# Variants of an Antibody Fv against a DUF2087 Domain-Containing Protein

The target was a DUF2087 domain-containing protein from Planctomycetota, and the binder was an antibody Fv. The prefixes H: and L: mark residues of the binder's heavy and light chains, numbered sequentially along each chain; target residues carry no prefix.

Target sequence: MAAGRDSVQIKRIRNEVLVALRTVYPAAMQADQIMRSLLPLFPTLEFDAFRRDLHYLLEKGYLLRVVSEHEADERLTAWRRRWFRLSVTGMEIADELITDPALSDS

Starting binder sequence: VH: QVQLQQSGPELVRPGVSVKISCKGSGYTSTRSSNHWVKQSHAESLEWIGVISFYDRGTNYNQKFKDKATMTVDISSSTAYLELARLTSEDSAIYYCARFTLDYGLNIYWGQGTLVTVSS VL: DIVMTQTPKFLLVSAGDKVTITCKASQSVYMLATWYQQKPGQSPKLLIYYTSNRHTGVPDRFTGSGYGTDFTFTISTVQAEDLAVYFCQQLYRSPYTFGGGTKVEIK

This is the structural model for those sequences.
């Protein structure tokens, strides 16, 4: 359980993804770049757990995947190389987290 | 307003250990990490490592792995750096740098702790 | 380790001059470069994060640009209070290495 992630940790990582992407909005970042922007804060973060956090945020509609028209099959692109940006809803959530950091803990 | 207060200067003999503290205030500690940096002279900054206040996870510069030990007290927002078996090459100013991610990346620095190793 | 090669090492300029400092990374760090100012007798202060984002309260005369391996930091109109050593740092891959610094002095 020490290496496992509890619900509070998961929520904090997910919120920090939104805040990080807010700094480059409306531009996109690769999944690997997003994770590396968090590693100075969360040095033990691993990509498999992080990928599940990105997937969750996609399902919530807070992220949008940016796909090049030259990709033969978007599902074949490795997760580390996939590009993501905030949706408008995601940007609004990120702004709320920035203005009231206490919300990120609940 | 984020503030970092480091412990005072250390004048020590070779071979002993010292433990430097860095206490933070004005932010939520669970959203932060503490980096330690060595400044041997005005144009030499070396990254020692990082420790998370979230889970106490660490990442060390391999150069300092056998020299430095980082710990935190999450409840008091205090980070510690212990330097073992000191030599004159360890004489430097040691900074804590507290990383937070609010409105983008924020990096706050302590005032530095001078460590002087003399025989 | 990623080497950050910072140039020039020293600049002597007049107030009002433009100052340009570069850092070259030995491999791509994407946009994960930062810039600090360290005034005499003080600790470093964050100026620019992630290549081009000014930290809160940093004057507009400080700008950054670049991507990948080549990064540029500029003071558009240098002021007497800008006398300092400036450092870059990459935050892409540990160890998070610094450039060798640039000492800026004002005539």
């Amino acid at each position: 359980m020490a290496a496992g992630r509890d619900s509070v940790q998961i929520k904090r990582i997910r919120n920090e993804v939104l805040v990080a992407l807010r700094t480059v909005y409306p531009a996109a970042m690769q999944a690997d770049q997003i994770m590396r922007s968090l590693l100075p804060l969360f040095p033990t973060l691993e990509f498999d757990a992080f990928r599940r956090d990105l997937h969750y945020l996609l399902e919530k509609g807070y992220l949008l995947r940016v796909v090049s028209e030259h990709e033969a099959d978007e599902r074949l692109t490795a997760w580390r190389r996939r590009w993501f940006r905030l949706s408008v809803t995601g940007m609004e959530i990120a702004d709320e987290l920035i203005t009231d950091p206490a919300l990120s803990d609940s | 307003q984020v503030q970092l207060q480091q412990s005072g200067p250390e004048l020590v003999r070779p071979g002993v250990s010292v433990k430097i503290s860095c206490k933070g205030s004005g932010y939520t500690s669970t959203r932060s990490s503490n980096h330690w940096v060595k400044q041997s002279h005005a144009e030499s900054l070396e990254w020692i490592g990082v420790i998370s206040f979230y889970d106490r996870g660490t990442n060390y510069n391999q150069k300092f792995k056998d020299k430095a030990t980082m710990t935190v007290d999450i409840s008091s927002s205090t980070a510690y750096l212990e330097l073992a078996r000191l030599t004159s090459e360890d004489s430097a100013i040691y900074y804590c740098a507290r990383f937070t991610l609010d409105y983008g990346l924020n990096i706050y620095w302590g005032q530095g702790t001078l460590v002087t190793v003399s025989s | 380790d990623i080497v950050m090669t910072q140039t020039p090492k020293f600049l002597l300029v007049s107030a009002g001059d433009k100052v340009t400092i570069t850092c070259k990374a030995s491999q791509s760090v994407y946009m994960l470069a930062t810039w600090y100012q360290q005034k005499p007798g003080q600790s470093p202060k964050l100026l620019i994060y992630y290549t081009s984002n000014r930290h809160t309260g940093v004057p507009d005369r400080f700008t950054g640009s670049g991507y990948g391996t080549d990064f540029t930091f500029t003071i558009s109109t240098v002021q007497a209070e800008d006398l300092a050593v400036y450092f870059c740092q990459q935050l892409y891959r540990s160890p998070y290495t610094f450039g060798g610094g640039t000492k800026v002095e004002i005539k």

All structures, and all gains, losses and neutral results reported here, are computational estimates rather than measurements.

## 1. H:D102S

The first variant replaced the aspartate at H:102, in CDR-H3, with serine. H:D102 sat at the edge of the interface and made only slight contact with P101 of the target.

Basically, H:D102S was predicted to push binding nowhere, and the starting design remained the running best. H:S102 grazed R12 instead. Elsewhere H:R31 lost its salt bridge with E16 and its hydrogen bond to S104, and H:Y54 lost its hydrogen bond to the backbone of Q9. The contacts do not explain why these losses carried no predicted cost.

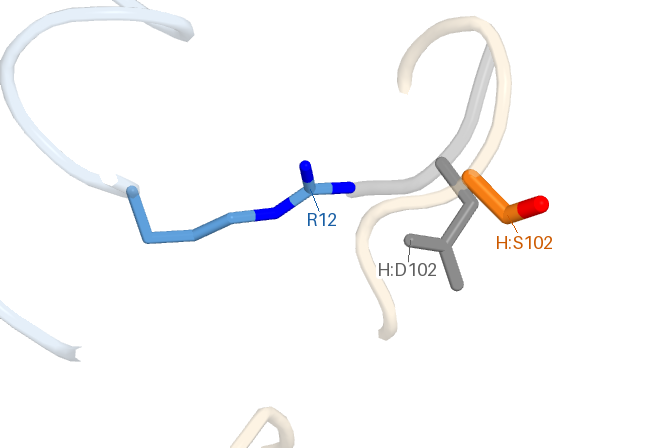
Close-up of H:D102S near R12 of the target, with the old binder laid onto the new pose; the old side chain is gray, the new one orange and the target's residues blue. These views use one predicted model apiece and draw its polar contacts as dashes; the text follows the consensus of the predictions, so the two can differ.

## 2. H:L101F/N106D

Both replacements fell in CDR-H3. H:L101 lay against E16 and L41, two helical residues of the target, while H:N106 had no stable contact with it.

Applied to the running best, H:L101F/N106D was predicted to disfavor binding strongly, and it was not carried forward. The model gave no dependable placement for the variant, so its new contacts cannot be read. One possible reason is the greater bulk of phenylalanine where leucine had fitted, but the pair was not separated.

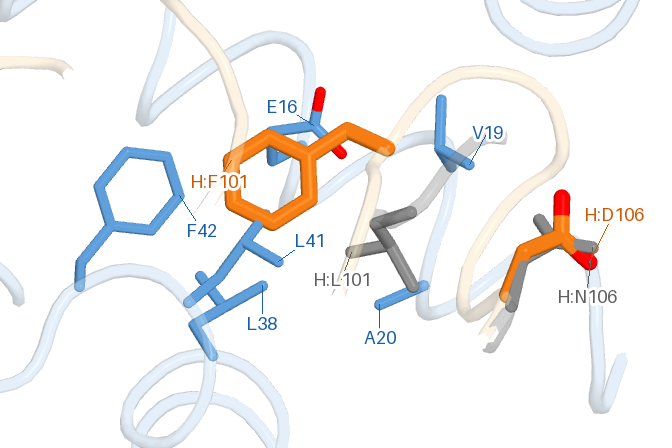
Close-up of H:L101F/N106D, laid onto the earlier design's pose, with E16, V19, A20, L38, L41 and F42 of the target.

## 3. H:S32R/F99S/Y103I

This variant changed one residue in CDR-H1 and two in CDR-H3. H:S32 brushed L41, H:F99 was packed against P40, and H:Y103 rested on I98.

H:S32R/F99S/Y103I in the binder was expected to lower affinity for the target by a wide margin, and the running best stood. No reliable pose was available to show what the new residues touched. The loss of side-chain bulk at H:99, beside P40, may have contributed, though the three effects cannot be told apart.

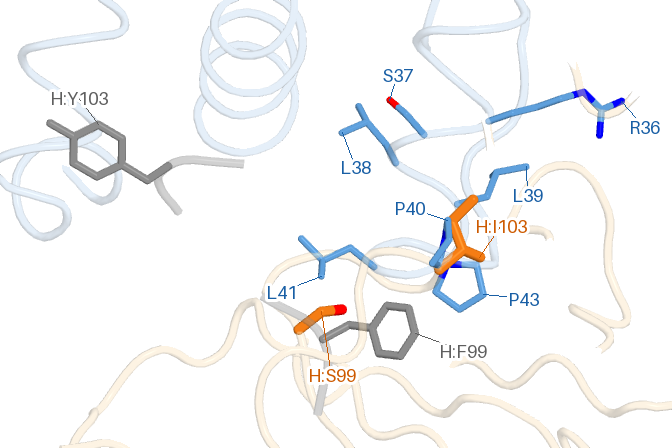
Close-up of H:F99S/Y103I, laid onto the earlier design's pose, with R36, S37, L38, L39, P40, L41 and P43 of the target.

## 4. H:G57L/F99L/G104E

Here H:G57, in CDR-H2, lightly touched P43 and T44 in a loop of the target. In CDR-H3, H:F99 again covered P40, and H:G104 came just within reach of T23. Leucine, leucine and glutamate took their places.

Next to the running best, the H:G57L/F99L/G104E variant was predicted to bind the target worse, and it was set aside. Its modelled interface was too uncertain for contacts to be assigned. Leucine is smaller than phenylalanine and may have covered P40 less well, but either glycine replacement could equally have been responsible.

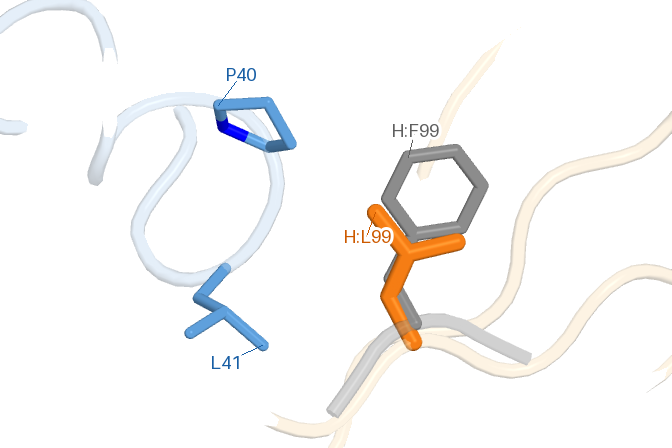
Close-up of H:F99L with P40 and L41 of the target.

## 5. H:S33A, L:Y50L/Y96I

Three contact residues were replaced together. H:S33, in CDR-H1, hydrogen-bonded to the backbone of P40 and lay against L41. L:Y50, in CDR-L2, hydrogen-bonded to the backbone of S37 and also packed there. L:Y96, in CDR-L3, was set against P40.

Basically, H:S33A with L:Y50L/Y96I was predicted to push binding sharply downward, and the running best did not change. The variant's contacts could not be resolved with confidence. The loss of two aromatic rings is a plausible cause, although this variant alone cannot divide the blame.

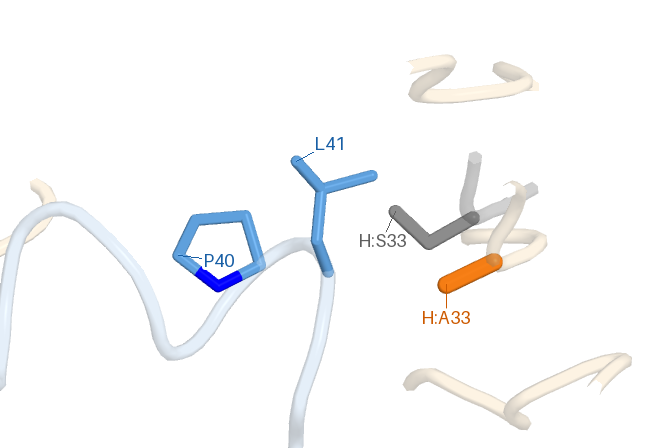
Close-up of H:S33A with P40 and L41 of the target.

## 6. L:N53K

A single replacement put lysine at L:53, in CDR-L2. The asparagine there made only marginal contact with T23, on a helix of the target.

Applied to the running best, L:N53K was predicted to favor binding, and it became the new running best. L:K53 now lay firmly against T23, while H:Y54 lost its packing on R12. The longer side chain of lysine probably allowed the fuller contact.

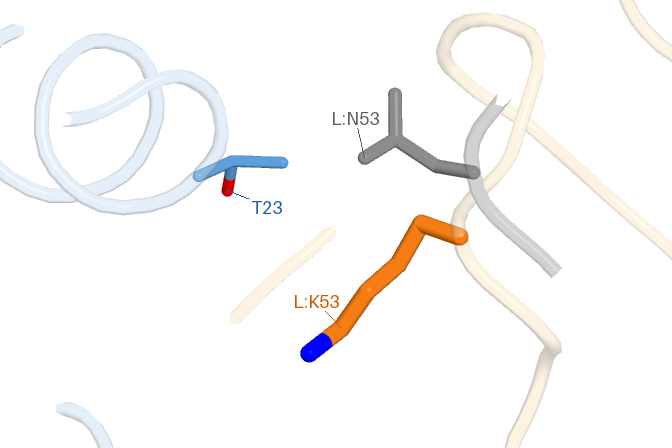
Close-up of L:N53K with T23 of the target.

## 7. H:H35V/D55L, L:L91W

H:H35, in CDR-H1, hydrogen-bonded to the backbone of P40 and packed against the same residue. H:D55, in CDR-H2, hydrogen-bonded to T44, and L:L91, in CDR-L3, skimmed R36 and P40. The replacements were valine, leucine and tryptophan.

H:H35V/D55L with L:L91W in the binder was expected to lower affinity for the target greatly, so the design carrying L:K53 was retained. The prediction placed the variant too loosely for its contacts to be trusted. Valine cannot make the side-chain hydrogen bond that histidine made to P40, which may be part of the reason.

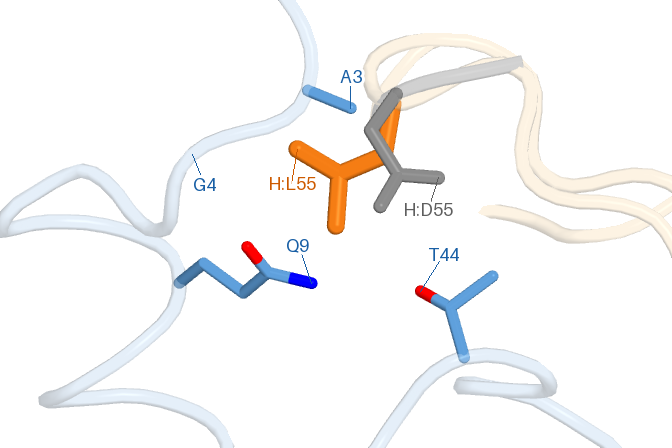
Close-up of H:D55L, laid onto the earlier design's pose, with A3, G4, Q9 and T44 of the target.

## 8. H:Y54F/Y103K, L:Y30G

In the running best, H:Y54 of CDR-H2 packed against Q9, H:Y103 of CDR-H3 against I98, and L:Y30 of CDR-L1 against Q33. Phenylalanine, lysine and glycine replaced them.

Next to the running best, the H:Y54F/Y103K, L:Y30G variant was predicted to bind the target better, and it was carried forward. H:F54 kept the contact with Q9, H:K103 had no stable partner, and L:G30 only skirted Q33. Nearby, L:M31 gained packing on V24 and a hydrogen bond from its backbone to Q33, and L:L32 also packed on Q33. The small size of glycine may have let these neighbors settle closer, but the three replacements were not tested apart.

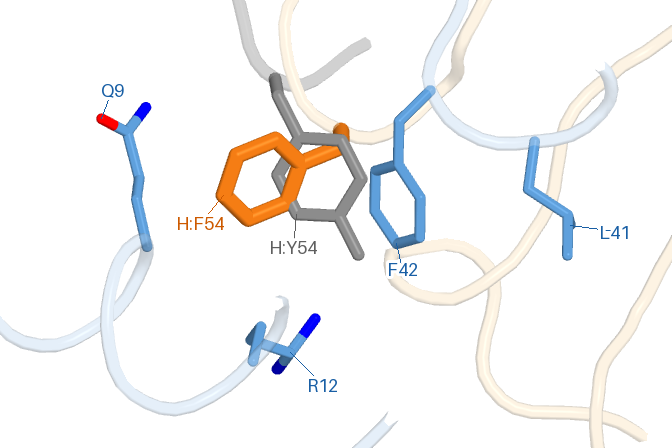
Close-up of H:Y54F with Q9, R12, L41 and F42 of the target.

## 9. H:L101Y, L:M31D/L32F

H:L101 still lay against E16 and L41. In CDR-L1, L:M31 packed on V24, M29 and Q33 and held its backbone hydrogen bond to Q33, while L:L32 covered Q33, R36 and S37.

Basically, H:L101Y with L:M31D/L32F was predicted to push binding far downward, and the running best was kept. H:Y101 packed on V19 and L41 and hydrogen-bonded to the backbone of S37. L:F32 preserved the contacts of leucine, but L:D31 lost all stable contact, and L:K53 no longer packed on T23. A short, charged aspartate is a poor substitute for methionine beside V24 and M29, which probably accounts for some of the loss.

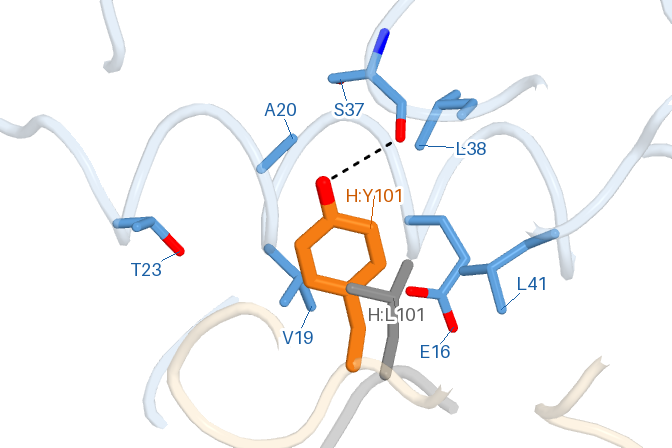
Close-up of H:L101Y with E16, V19, A20, T23, S37, L38 and L41 of the target.

## 10. H:S32M/T58Q, L:Y96L

H:S32 touched L41 only at its edge, and H:T58, in CDR-H2, was similarly peripheral to P43 and T44. L:Y96 was packed against P40.

Applied to the running best, H:S32M/T58Q with L:Y96L was predicted to disfavor binding strongly, and it was dropped. H:M32 and H:Q58 made no more than slight contacts, whereas L:L96 lost its hold on P40. The missing aromatic ring at L:96 is the likeliest reason, though not an isolated one.

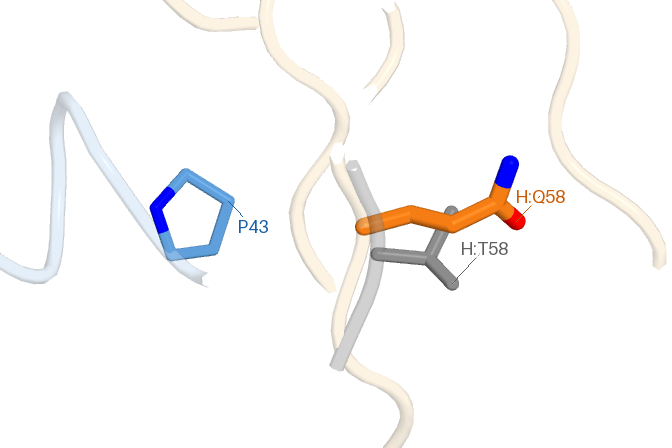
Close-up of H:T58Q with P43 of the target.

## 11. H:S52Y/F54Y, L:G30D

In CDR-H2, H:S52 packed on P43 and H:F54 on Q9, while L:G30 stayed at the margin of Q33. Two tyrosines and an aspartate were introduced.

H:S52Y/F54Y with L:G30D in the binder was expected to leave affinity for the target intact, and the running best was unchanged. H:Y52 reached F42 as well as P43. H:Y54 hydrogen-bonded to D6 and packed on D6, V8, Q9 and R12. L:D30 packed on Q33 but stood near D32, and H:D55 lost its hydrogen bond to T44. The two like negative charges may have offset part of the gain in contact.

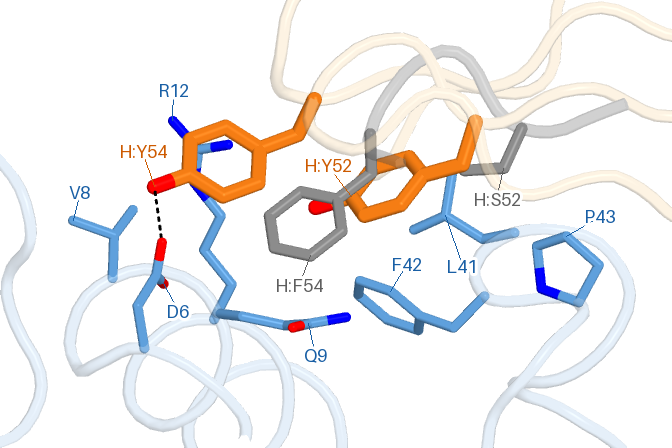
Close-up of H:S52Y/F54Y with D6, V8, Q9, R12, L41, F42 and P43 of the target.

## 12. H:F99R/D102S

Both replacements lay in CDR-H3. H:F99 packed on P40 and L41, and H:D102 had no stable contact with the target.

Next to the running best, the H:F99R/D102S variant was predicted to bind the target better, and it became the running best. H:R99 kept the packing on P40 and L41 and added a hydrogen bond to the backbone of S37; H:S102 merely grazed E16 and V19. Arginine's long, polar side chain may have allowed both kinds of contact. H:D102S had been neutral alone in the starting design, which points toward H:F99R without proving it.

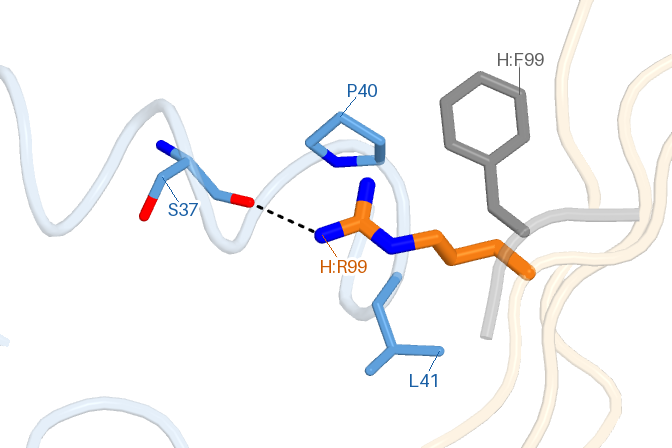
Close-up of H:F99R with S37, P40 and L41 of the target.

## 13. H:T30I/F54I, L:G30I

H:T30, in CDR-H1, hydrogen-bonded to R12 through both its backbone and its side chain. H:F54 packed on D6 and Q9, and L:G30 was still marginal to Q33. Isoleucine replaced all three.

Basically, H:T30I/F54I with L:G30I was predicted to push binding downward, and it was not kept. The pose shifted: H:I30 lost its contacts, H:I54 exchanged D6 for F42, and L:I30 packed on Q33. H:R99 also lost its hydrogen bond to S37 and its packing on L41. Isoleucine has no polar side-chain group to bond with R12, which may have contributed.

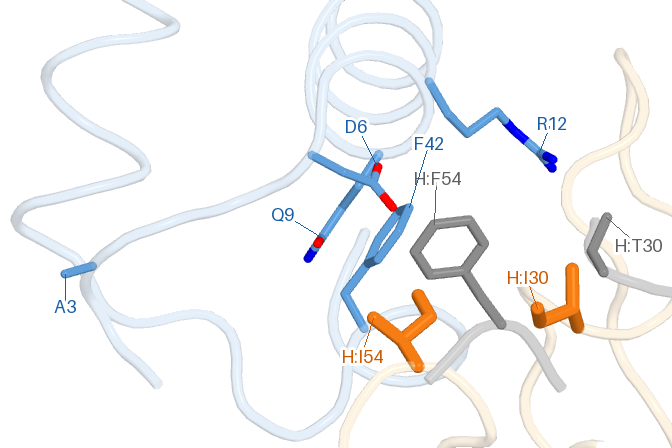
Close-up of H:T30I/F54I with A3, D6, Q9, R12 and F42 of the target.

## 14. H:S33G

H:S33 hydrogen-bonded to the backbone of P40 and packed against L41. Glycine removed its side chain.

Applied to the running best, H:S33G was predicted to be binding-neutral, and the serine was retained. H:G33 made only glancing contact with P40 and L41, and the backbone hydrogen bond from H:T30 to R12 disappeared. H:R99 gained a salt bridge with E16, an attraction of opposite charges that may have compensated.

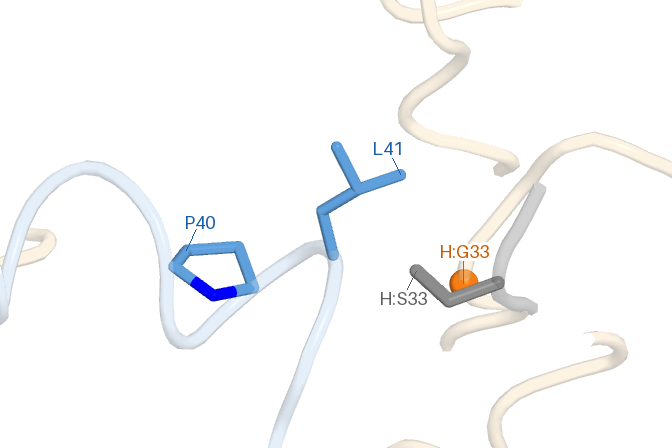
Close-up of H:S33G with P40 and L41 of the target.

## 15. H:S52D/T58H, L:L91T

H:S52 packed on P43, H:T58 lightly met T44, and L:L91 lay at the fringe of R36 and P40. Aspartate, histidine and threonine replaced them.

H:S52D/T58H with L:L91T in the binder was expected to raise affinity for the target, and the variant became the running best. H:D52 kept P43 and gained a hydrogen bond to Q9, while the other two new residues remained peripheral. H:F54 added packing on V8, but H:D55 and H:R99 lost their hydrogen bonds to T44 and S37. The new polar contact with Q9 is a reasonable explanation, though the replacements were not separated.

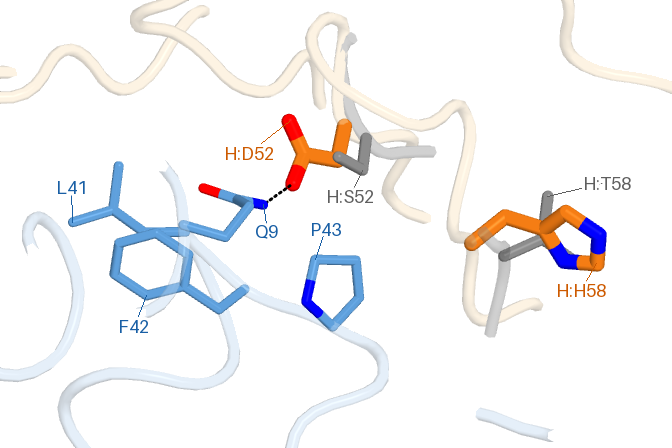
Close-up of H:S52D/T58H with Q9, L41, F42 and P43 of the target.

## 16. H:R31K/G104F, L:Y49F

H:R31 formed a salt bridge with D105 but lay close to the like charge of R12. H:G104 slightly touched V19 and T23, and L:Y49, a framework residue, packed on T23.

Next to the running best, the H:R31K/G104F, L:Y49F variant was predicted to bind the target equally well, and it was not adopted. H:K31 preserved the salt bridge, as its positive charge would allow, and L:F49 preserved the packing on T23. H:F104 found no stable contact.

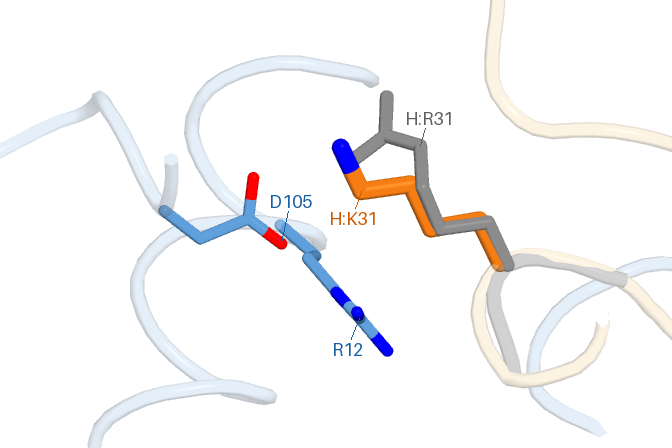
Close-up of H:R31K with R12 and D105 of the target.

## The final design

The overall best was the variant from the fifteenth trial, predicted to bind far better than the starting design.

Final binder sequence: VH: QVQLQQSGPELVRPGVSVKISCKGSGYTSTRSSNHWVKQSHAESLEWIGVIDFFDRGHNYNQKFKDKATMTVDISSSTAYLELARLTSEDSAIYYCARRTLSKGLNIYWGQGTLVTVSS VL: DIVMTQTPKFLLVSAGDKVTITCKASQSVGMLATWYQQKPGQSPKLLIYYTSKRHTGVPDRFTGSGYGTDFTFTISTVQAEDLAVYFCQQTYRSPYTFGGGTKVEIK

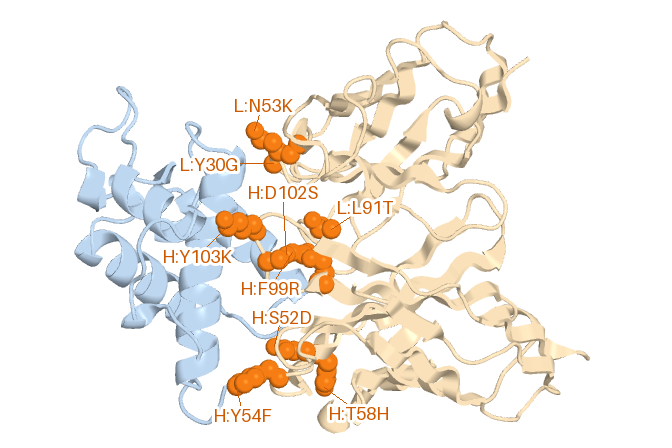
The whole final complex, with the target pale blue, the binder pale orange and the side chains that differ from the start shown as orange spheres.

## What this target wants from a binder

The predictions favored a binder that covers the helical stretch from Q33 to L41 and also reaches T23 and Q9. At P40, they favored tyrosine at L:96: isoleucine and leucine both accompanied large predicted losses, though always beside other changes. Histidine at H:35 hydrogen-bonded to the backbone of P40, and its one replacement, valine, also came in a much poorer combination.

H:101 favored leucine, since both larger aromatics tried there appeared in strongly disfavored variants. H:99 favored a long side chain able to pack on P40 and L41; arginine fared better than phenylalanine, while serine and leucine fared worse, all in combinations. The side chain of H:33 seemed dispensable, because glycine alone was neutral.

Around Q9, an aromatic residue at H:54 was favored: phenylalanine and tyrosine were both tolerated, whereas isoleucine came with a loss. Aspartate at H:52 could add a hydrogen bond to Q9. A positive charge at H:31 suited D105, whether from arginine or lysine.

On the light chain, lysine at L:53 was the clearest lesson, as it improved the prediction alone by packing on T23. Methionine at L:31 suited V24 and M29, and aspartate there is best avoided. Glycine at L:30 accompanied a gain, aspartate was neutral and isoleucine accompanied a loss, so bulk at that position brought no evident benefit.